Engineer: The target is antibiotic biosynthesis monooxygenase from Paracoccus: MGATSTYFQSEPSPMSCTCGHDHSAPTNLGRPEPKPGQIALSVKLICADMEQMKIALDHLPEHVALSRAEPGCLFFATAQSDDPLIWQIEELYADEAALDAHKERLASSAWAKVSAQLKREIERIDG

The starting nanobody, numbered sequentially along its chain, is: QVQLVESGGGLVQAGGSLRLSCAASGFTSDQPYMAWFRRAPGKEREFVAAIDLDDGSTFYTDSVKGRFTISRDHAKNTVSLQMNSLRPEDTAVYYCATGSRRRRFDYWGQGTRVTVSA

A model of the two together, with the target as the first chain:
Amino acid sequence: MGATSTYFQSEPSPMSCTCGHDHSAPTNLGRPEPKPGQIALSVKLICADMEQMKIALDHLPEHVALSRAEPGCLFFATAQSDDPLIWQIEELYADEAALDAHKERLASSAWAKVSAQLKREIERIDG
Amino acid sequence: QVQLVESGGGLVQAGGSLRLSCAASGFTSDQPYMAWFRRAPGKEREFVAAIDLDDGSTFYTDSVKGRFTISRDHAKNTVSLQMNSLRPEDTAVYYCATGSRRRRFDYWGQGTRVTVSA
Repeated sequence: MGATSTYFQSEPSPMSCTCGHDHSAPTNLGRPEPKPGQIALSVKLICADMEQMKIALDHLPEHVALSRAEPGCLFFATAQSDDPLIWQIEELYADEAALDAHKERLASSAWAKVSAQLKREIERIDG
Repeated sequence: QVQLVESGGGLVQAGGSLRLSCAASGFTSDQPYMAWFRRAPGKEREFVAAIDLDDGSTFYTDSVKGRFTISRDHAKNTVSLQMNSLRPEDTAVYYCATGSRRRRFDYWGQGTRVTVSA
């Protein structure tokens, strides 16, 4: 699955937290809710150390640009959390074919190769 | 005790420059990274730049690449952040921190305020 970063929002959402469970629930970075047939992904990318963080710093920008250039990618944004080793990625695809196209590009991408050891927690949300 | 003291903040017009400094005291041999973070009003703290004190490698968040430069002055035991082409979005309190390879920055300065006016 892809992850991203050059397009930090000018307003990263504050993680205000008092919600009882897990006040650090990730923001969606302004991603629209998926409409029927659309697919959203919320990804937490977890770097084990500063060397893995450098991989994200150096390589996510191209991955974001390429993902946003995909015809069926409707939204793609990243933010680094206040823990610099933890990144949030929010993605929206027009339909299953769009998501499949993203996966095919990702499989042969530089990002997939250099980021293979980074851990991911992925939530899929269907419209 | 490790202590970090930031200096160099101030008010500057967009397009201008500032140089922040972080003076470290105390022993920090298990903290190979020195870093700058910032907190804008109403936002969470975010990573800006870091330098690996062992090999000189530098790290930058994308929004500051090409505009900010982190450097170390060995003679004065300081780390600096040269900030050029400043934008109103760079307005924040800037914090110096030291970090281990284990994901945590253990020691933090008090911060220095940077305000960039349009």

Analyst: All structures are computed, and each verdict on binding is a prediction from a modeled interface, not a measurement.

Engineer: What does p.Phe59Tyr do in the binder's CDR2 loop?

Analyst: It is predicted to weaken binding. Phe59 rests against target Lys54 and Leu57, while the mutant has no reliable pose. The added hydroxyl may suit that largely nonpolar contact poorly.

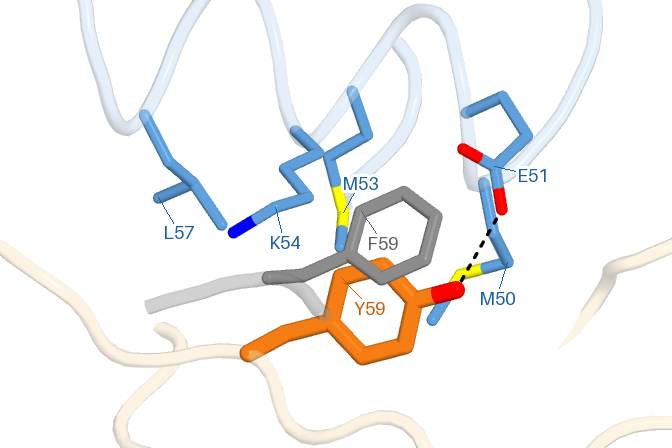
Replacement p.Phe59Tyr, with the old side chain gray, the new one orange, and target residues including Lys54 and Leu57 blue. These views use one predicted model apiece and draw its polar contacts as dashes; the discussion ignores those that don't recur across predictions.

Engineer: And p.Arg101Asn, in CDR3?

Analyst: That is expected to hurt badly. Arg101 only grazes target Ala48 and Asp49, and the mutant cannot be placed confidently. Such light contacts don't explain the loss.

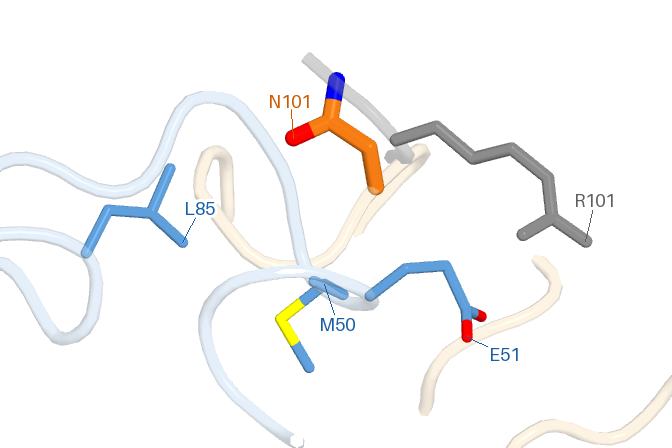
Replacement p.Arg101Asn, overlaid on the parent pose, with target Met50, Glu51 and Leu85.

Engineer: What about p.Tyr33Trp + p.Thr58Val, in CDR1 and CDR2?

Analyst: Predicted binding weakens sharply. Tyr33 lies against target Met50, and Thr58 has a backbone hydrogen bond to target Lys54. Tryptophan may be too bulky, but the mutant's pose is uncertain and either replacement could be responsible.

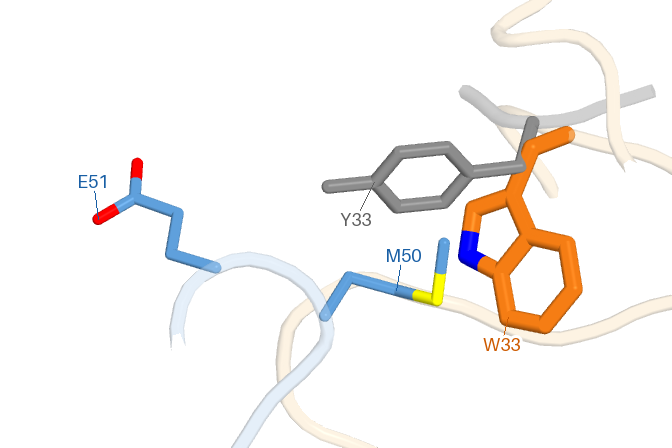
Replacement p.Tyr33Trp with target Met50 and Glu51.

Engineer: How does p.Arg103Lys + p.Phe105Asn fare in CDR3?

Analyst: It is predicted to weaken binding greatly, leaving no dependable pose. In the parent sequence, Arg103 meets target Leu85, and Phe105 sits against target Met50 and Pro84. Lysine keeps the charge, so losing the hydrophobic ring seems the likelier cause, though it isn't isolated here.

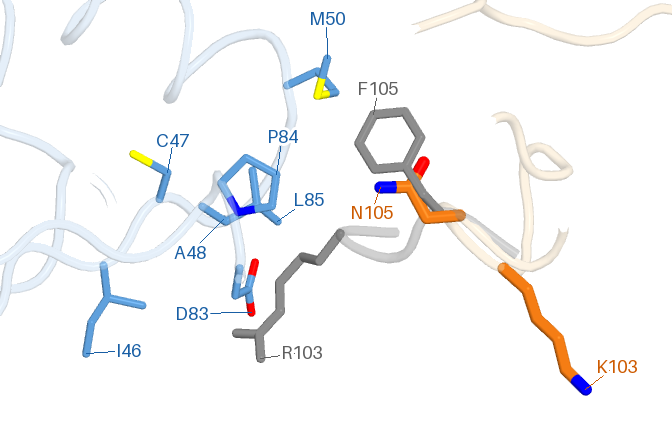
Replacements p.Arg103Lys + p.Phe105Asn, overlaid on the parent pose, with target Met50, Pro84 and Leu85.

Engineer: And p.Tyr33Phe + p.Arg103Thr?

Analyst: This pair is expected to hurt considerably. It removes a hydroxyl from the ring beside target Met50 and shortens the side chain against target Leu85. The mutant lacks a trustworthy pose, and the two effects can't be separated.

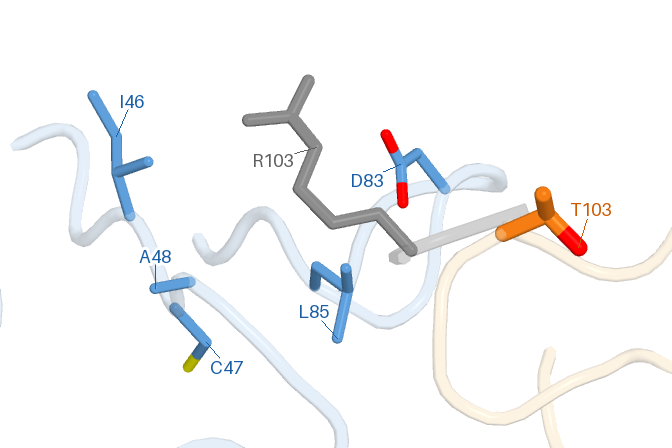
Replacement p.Arg103Thr, overlaid on the parent pose, with target Ala48, Asp83 and Leu85.

Engineer: What happens with p.Phe59Glu?

Analyst: Binding is predicted to weaken severely, and the pose becomes uncertain. Glutamate could in principle pair with target Lys54, but it gives up the ring against that residue and Leu57. Together with the tyrosine result, this suggests a preference for a nonpolar side chain.

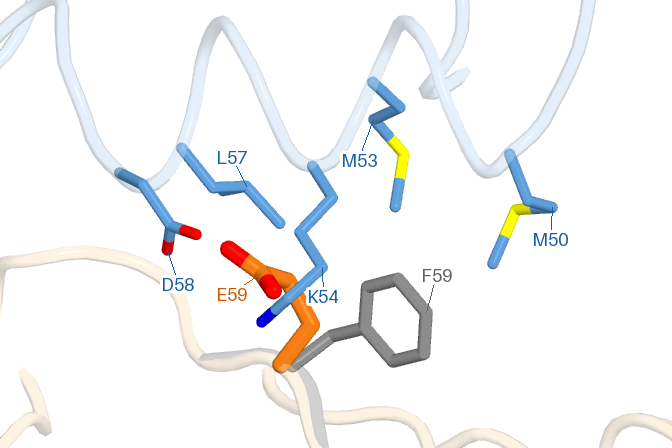
Replacement p.Phe59Glu, overlaid on the parent pose, with target Lys54, Leu57 and Asp58.

Engineer: What about p.Ser57Asp, in CDR2?

Analyst: It is predicted to strengthen binding. Ser57 has no consistent partner, whereas Asp57 lies against target Lys54 and forms a salt bridge with it as the pose shifts. The gain plausibly comes from pairing that charge while keeping the binder's Phe59. This mutant becomes the parent sequence.

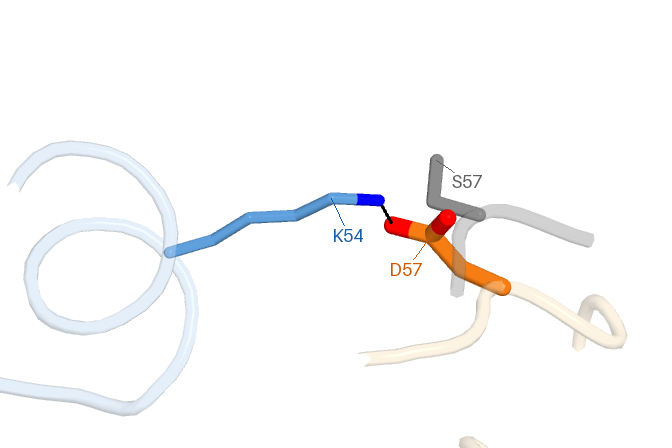
Replacement p.Ser57Asp with target Lys54.

Engineer: How about p.Tyr33Thr + p.Arg102Ser, in CDR1 and CDR3?

Analyst: That is expected to hurt a great deal, with no reliable pose. Tyr33 covers target Met50, while Arg102 just brushes target Ala48. Threonine may be too small to stand in for the ring, although serine could contribute too.

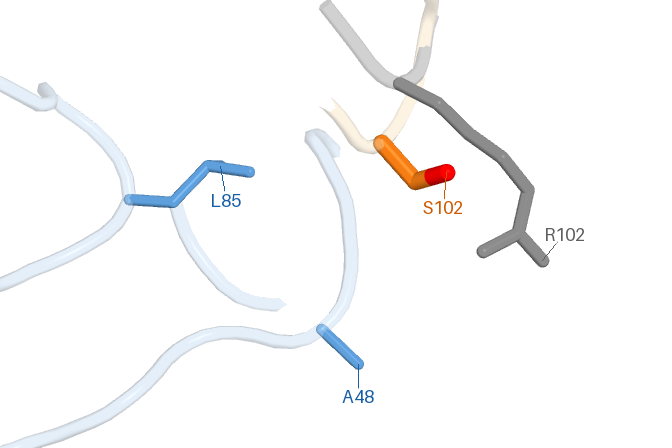
Replacement p.Arg102Ser with target Ala48 and Leu85.

Engineer: And p.Arg101Asn + p.Arg103Gly?

Analyst: Together they are expected to help. In the current parent sequence, Arg101 skims target Asp49 and Met50, and Arg103 no longer holds a steady contact. The pose moves, Asn101 makes a backbone-to-backbone hydrogen bond with Met50, and Gly103 lightly touches target Met50, Pro84 and Leu85.

Since p.Arg101Asn alone is predicted to hurt the starting design, flexible glycine may be what lets the loop settle, though the binder now also has Asp57. Both replacements carry forward.

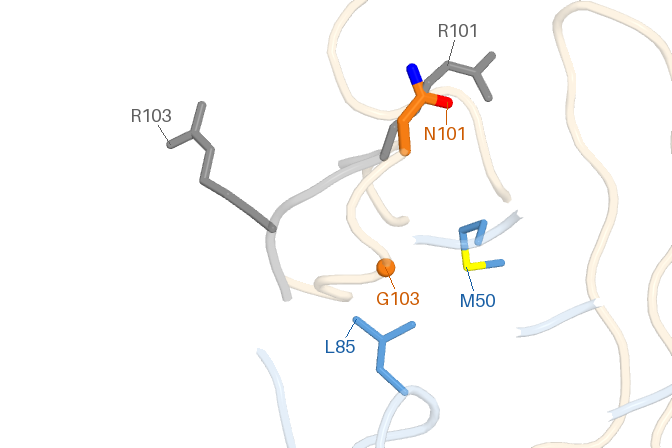
Replacements p.Arg101Asn + p.Arg103Gly with target Met50 and Leu85.

Engineer: What does p.Tyr107Ile do at the end of CDR3?

Analyst: Predicted binding is essentially unchanged. The pose shifts, but neither residue consistently reaches the target, which probably explains the indifference. The parent sequence keeps Tyr107.

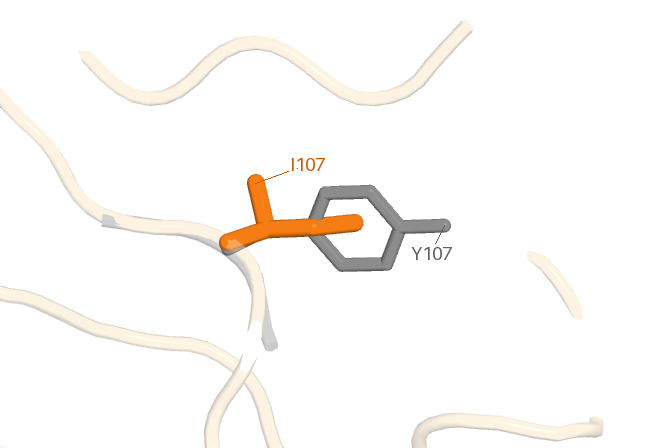
Replacement p.Tyr107Ile, with the parent binder overlaid on the new pose.

Engineer: What about p.Asn101Arg + p.Gly103Thr?

Analyst: This mutant is predicted to weaken binding. In its altered pose, Arg101 only grazes target Asp49 and Met50, without the backbone hydrogen bond, and Thr103 loses glycine's light contacts. A new salt bridge between binder Arg104 and target Asp83 apparently doesn't compensate. Branched threonine may restrict the loop, but its effect isn't isolated.

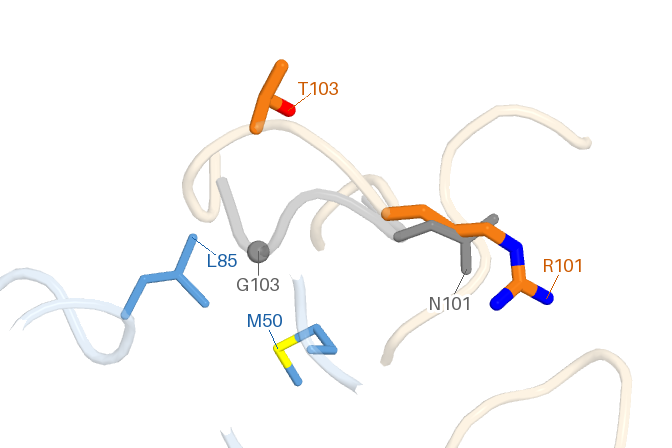
Replacements p.Asn101Arg + p.Gly103Thr with target Met50 and Leu85.

Engineer: And p.Arg102Val + p.Asp106Val, both in CDR3?

Analyst: They are expected to make little difference. Despite a shift in pose, Val102 brushes target Ala48, Asp49 and Leu85 as arginine does, and binder position 106 has no stable contact either way. Neither replacement is kept.

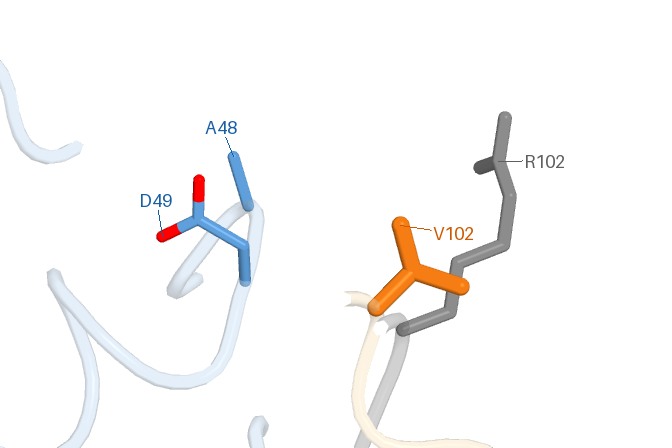
Replacement p.Arg102Val with target Ala48 and Asp49.

Engineer: How does p.Phe105Leu fare?

Analyst: Much weaker binding is predicted. Phe105 nestles against target Met50 and Pro84, while the leucine mutant can't be placed with confidence. Hydrophobicity alone seems insufficient, so the ring's size and flat face probably matter.

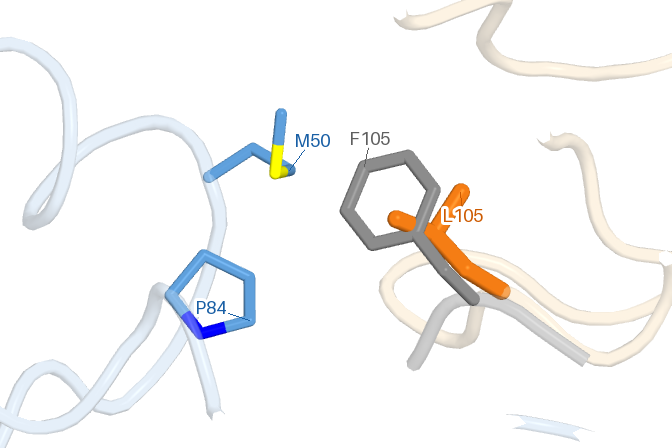
Replacement p.Phe105Leu, overlaid on the parent pose, with target Met50 and Pro84.

Engineer: What happens with p.Tyr33Phe + p.Arg104Lys, in CDR1 and CDR3?

Analyst: It is expected to hurt substantially. Phe33 still lies against target Met50, and binder position 104 has no steady contact before or after. However, the pose shifts and binder Asn101 loses its backbone hydrogen bond to Met50. Both mutants containing Phe33 fare poorly, hinting that the hydroxyl matters, though each carries another replacement.

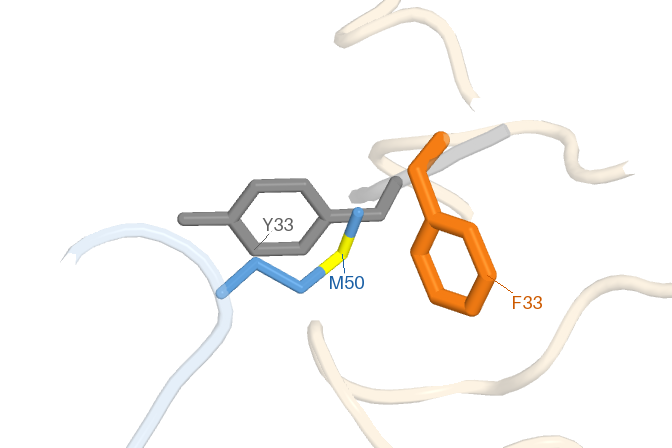
Replacement p.Tyr33Phe with target Met50.

Engineer: And p.Asn101Arg + p.Arg104Lys?

Analyst: This pair is predicted to strengthen binding, and the mutant becomes the parent sequence. The pose shifts, Arg101 retains the backbone hydrogen bond with target Met50, and Lys104, like arginine before it, has no lasting partner. These contacts don't explain the gain. They do show that the bond needs no asparagine, which fits a role for the binder's Gly103.

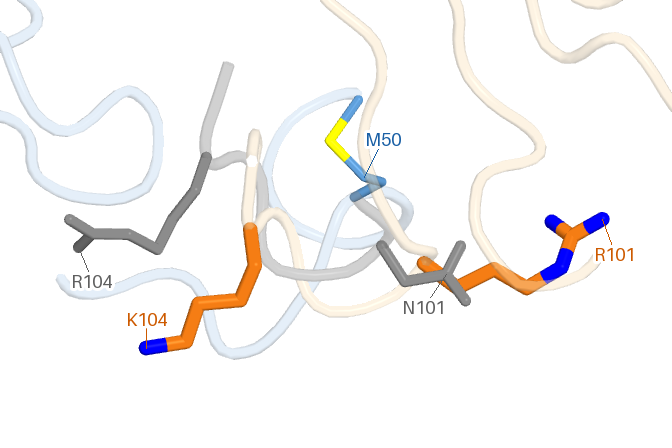
Replacements p.Asn101Arg + p.Arg104Lys with target Met50.

Engineer: Which design comes out best overall?

Analyst: The one carrying p.Ser57Asp + p.Arg103Gly + p.Arg104Lys, with position 101 back to arginine. It is predicted to bind far better than the start, and its modeled interface is confident. Its sequence is: QVQLVESGGGLVQAGGSLRLSCAASGFTSDQPYMAWFRRAPGKEREFVAAIDLDDGDTFYTDSVKGRFTISRDHAKNTVSLQMNSLRPEDTAVYYCATGSRRGKFDYWGQGTRVTVSA

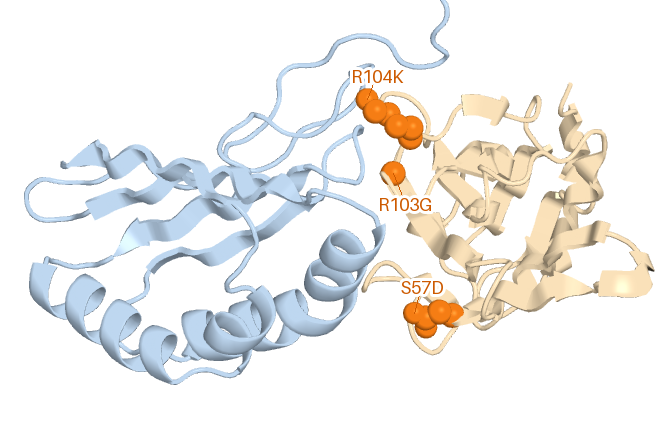
The final complex, with the target pale blue, the binder pale orange, and side chains differing from the start as orange spheres.

Engineer: So what does this target want from a binder?

Analyst: The predictions favor aromatic rings around target Met50: binder Tyr33, Phe59 and Phe105. Phe59 also covers target Lys54 and Leu57, and Phe105 reaches target Pro84. They favor an acidic side chain at binder position 57 to pair with Lys54 on the target's helix, alongside the backbone hydrogen bond from binder Thr58. In CDR3, they favor a backbone hydrogen bond from position 101 to Met50, probably eased by glycine at 103.

The framework contributes too, although no mutant probes it. Binder Phe37 meets target Pro84, binder Phe47 meets target Met53 and Leu57, binder Asp62 meets target Pro61, and binder Lys65 hydrogen-bonds to the backbone of target Leu57.

Within the binder, the predictions argue against adding polarity at 59 or removing the ring at 105. Less certainly, because those replacements come in pairs, they disfavor replacing Tyr33 or putting threonine at 103. Positions 102, 106 and 107 look more tolerant, but the hydrophobic replacements there bring no expected gain.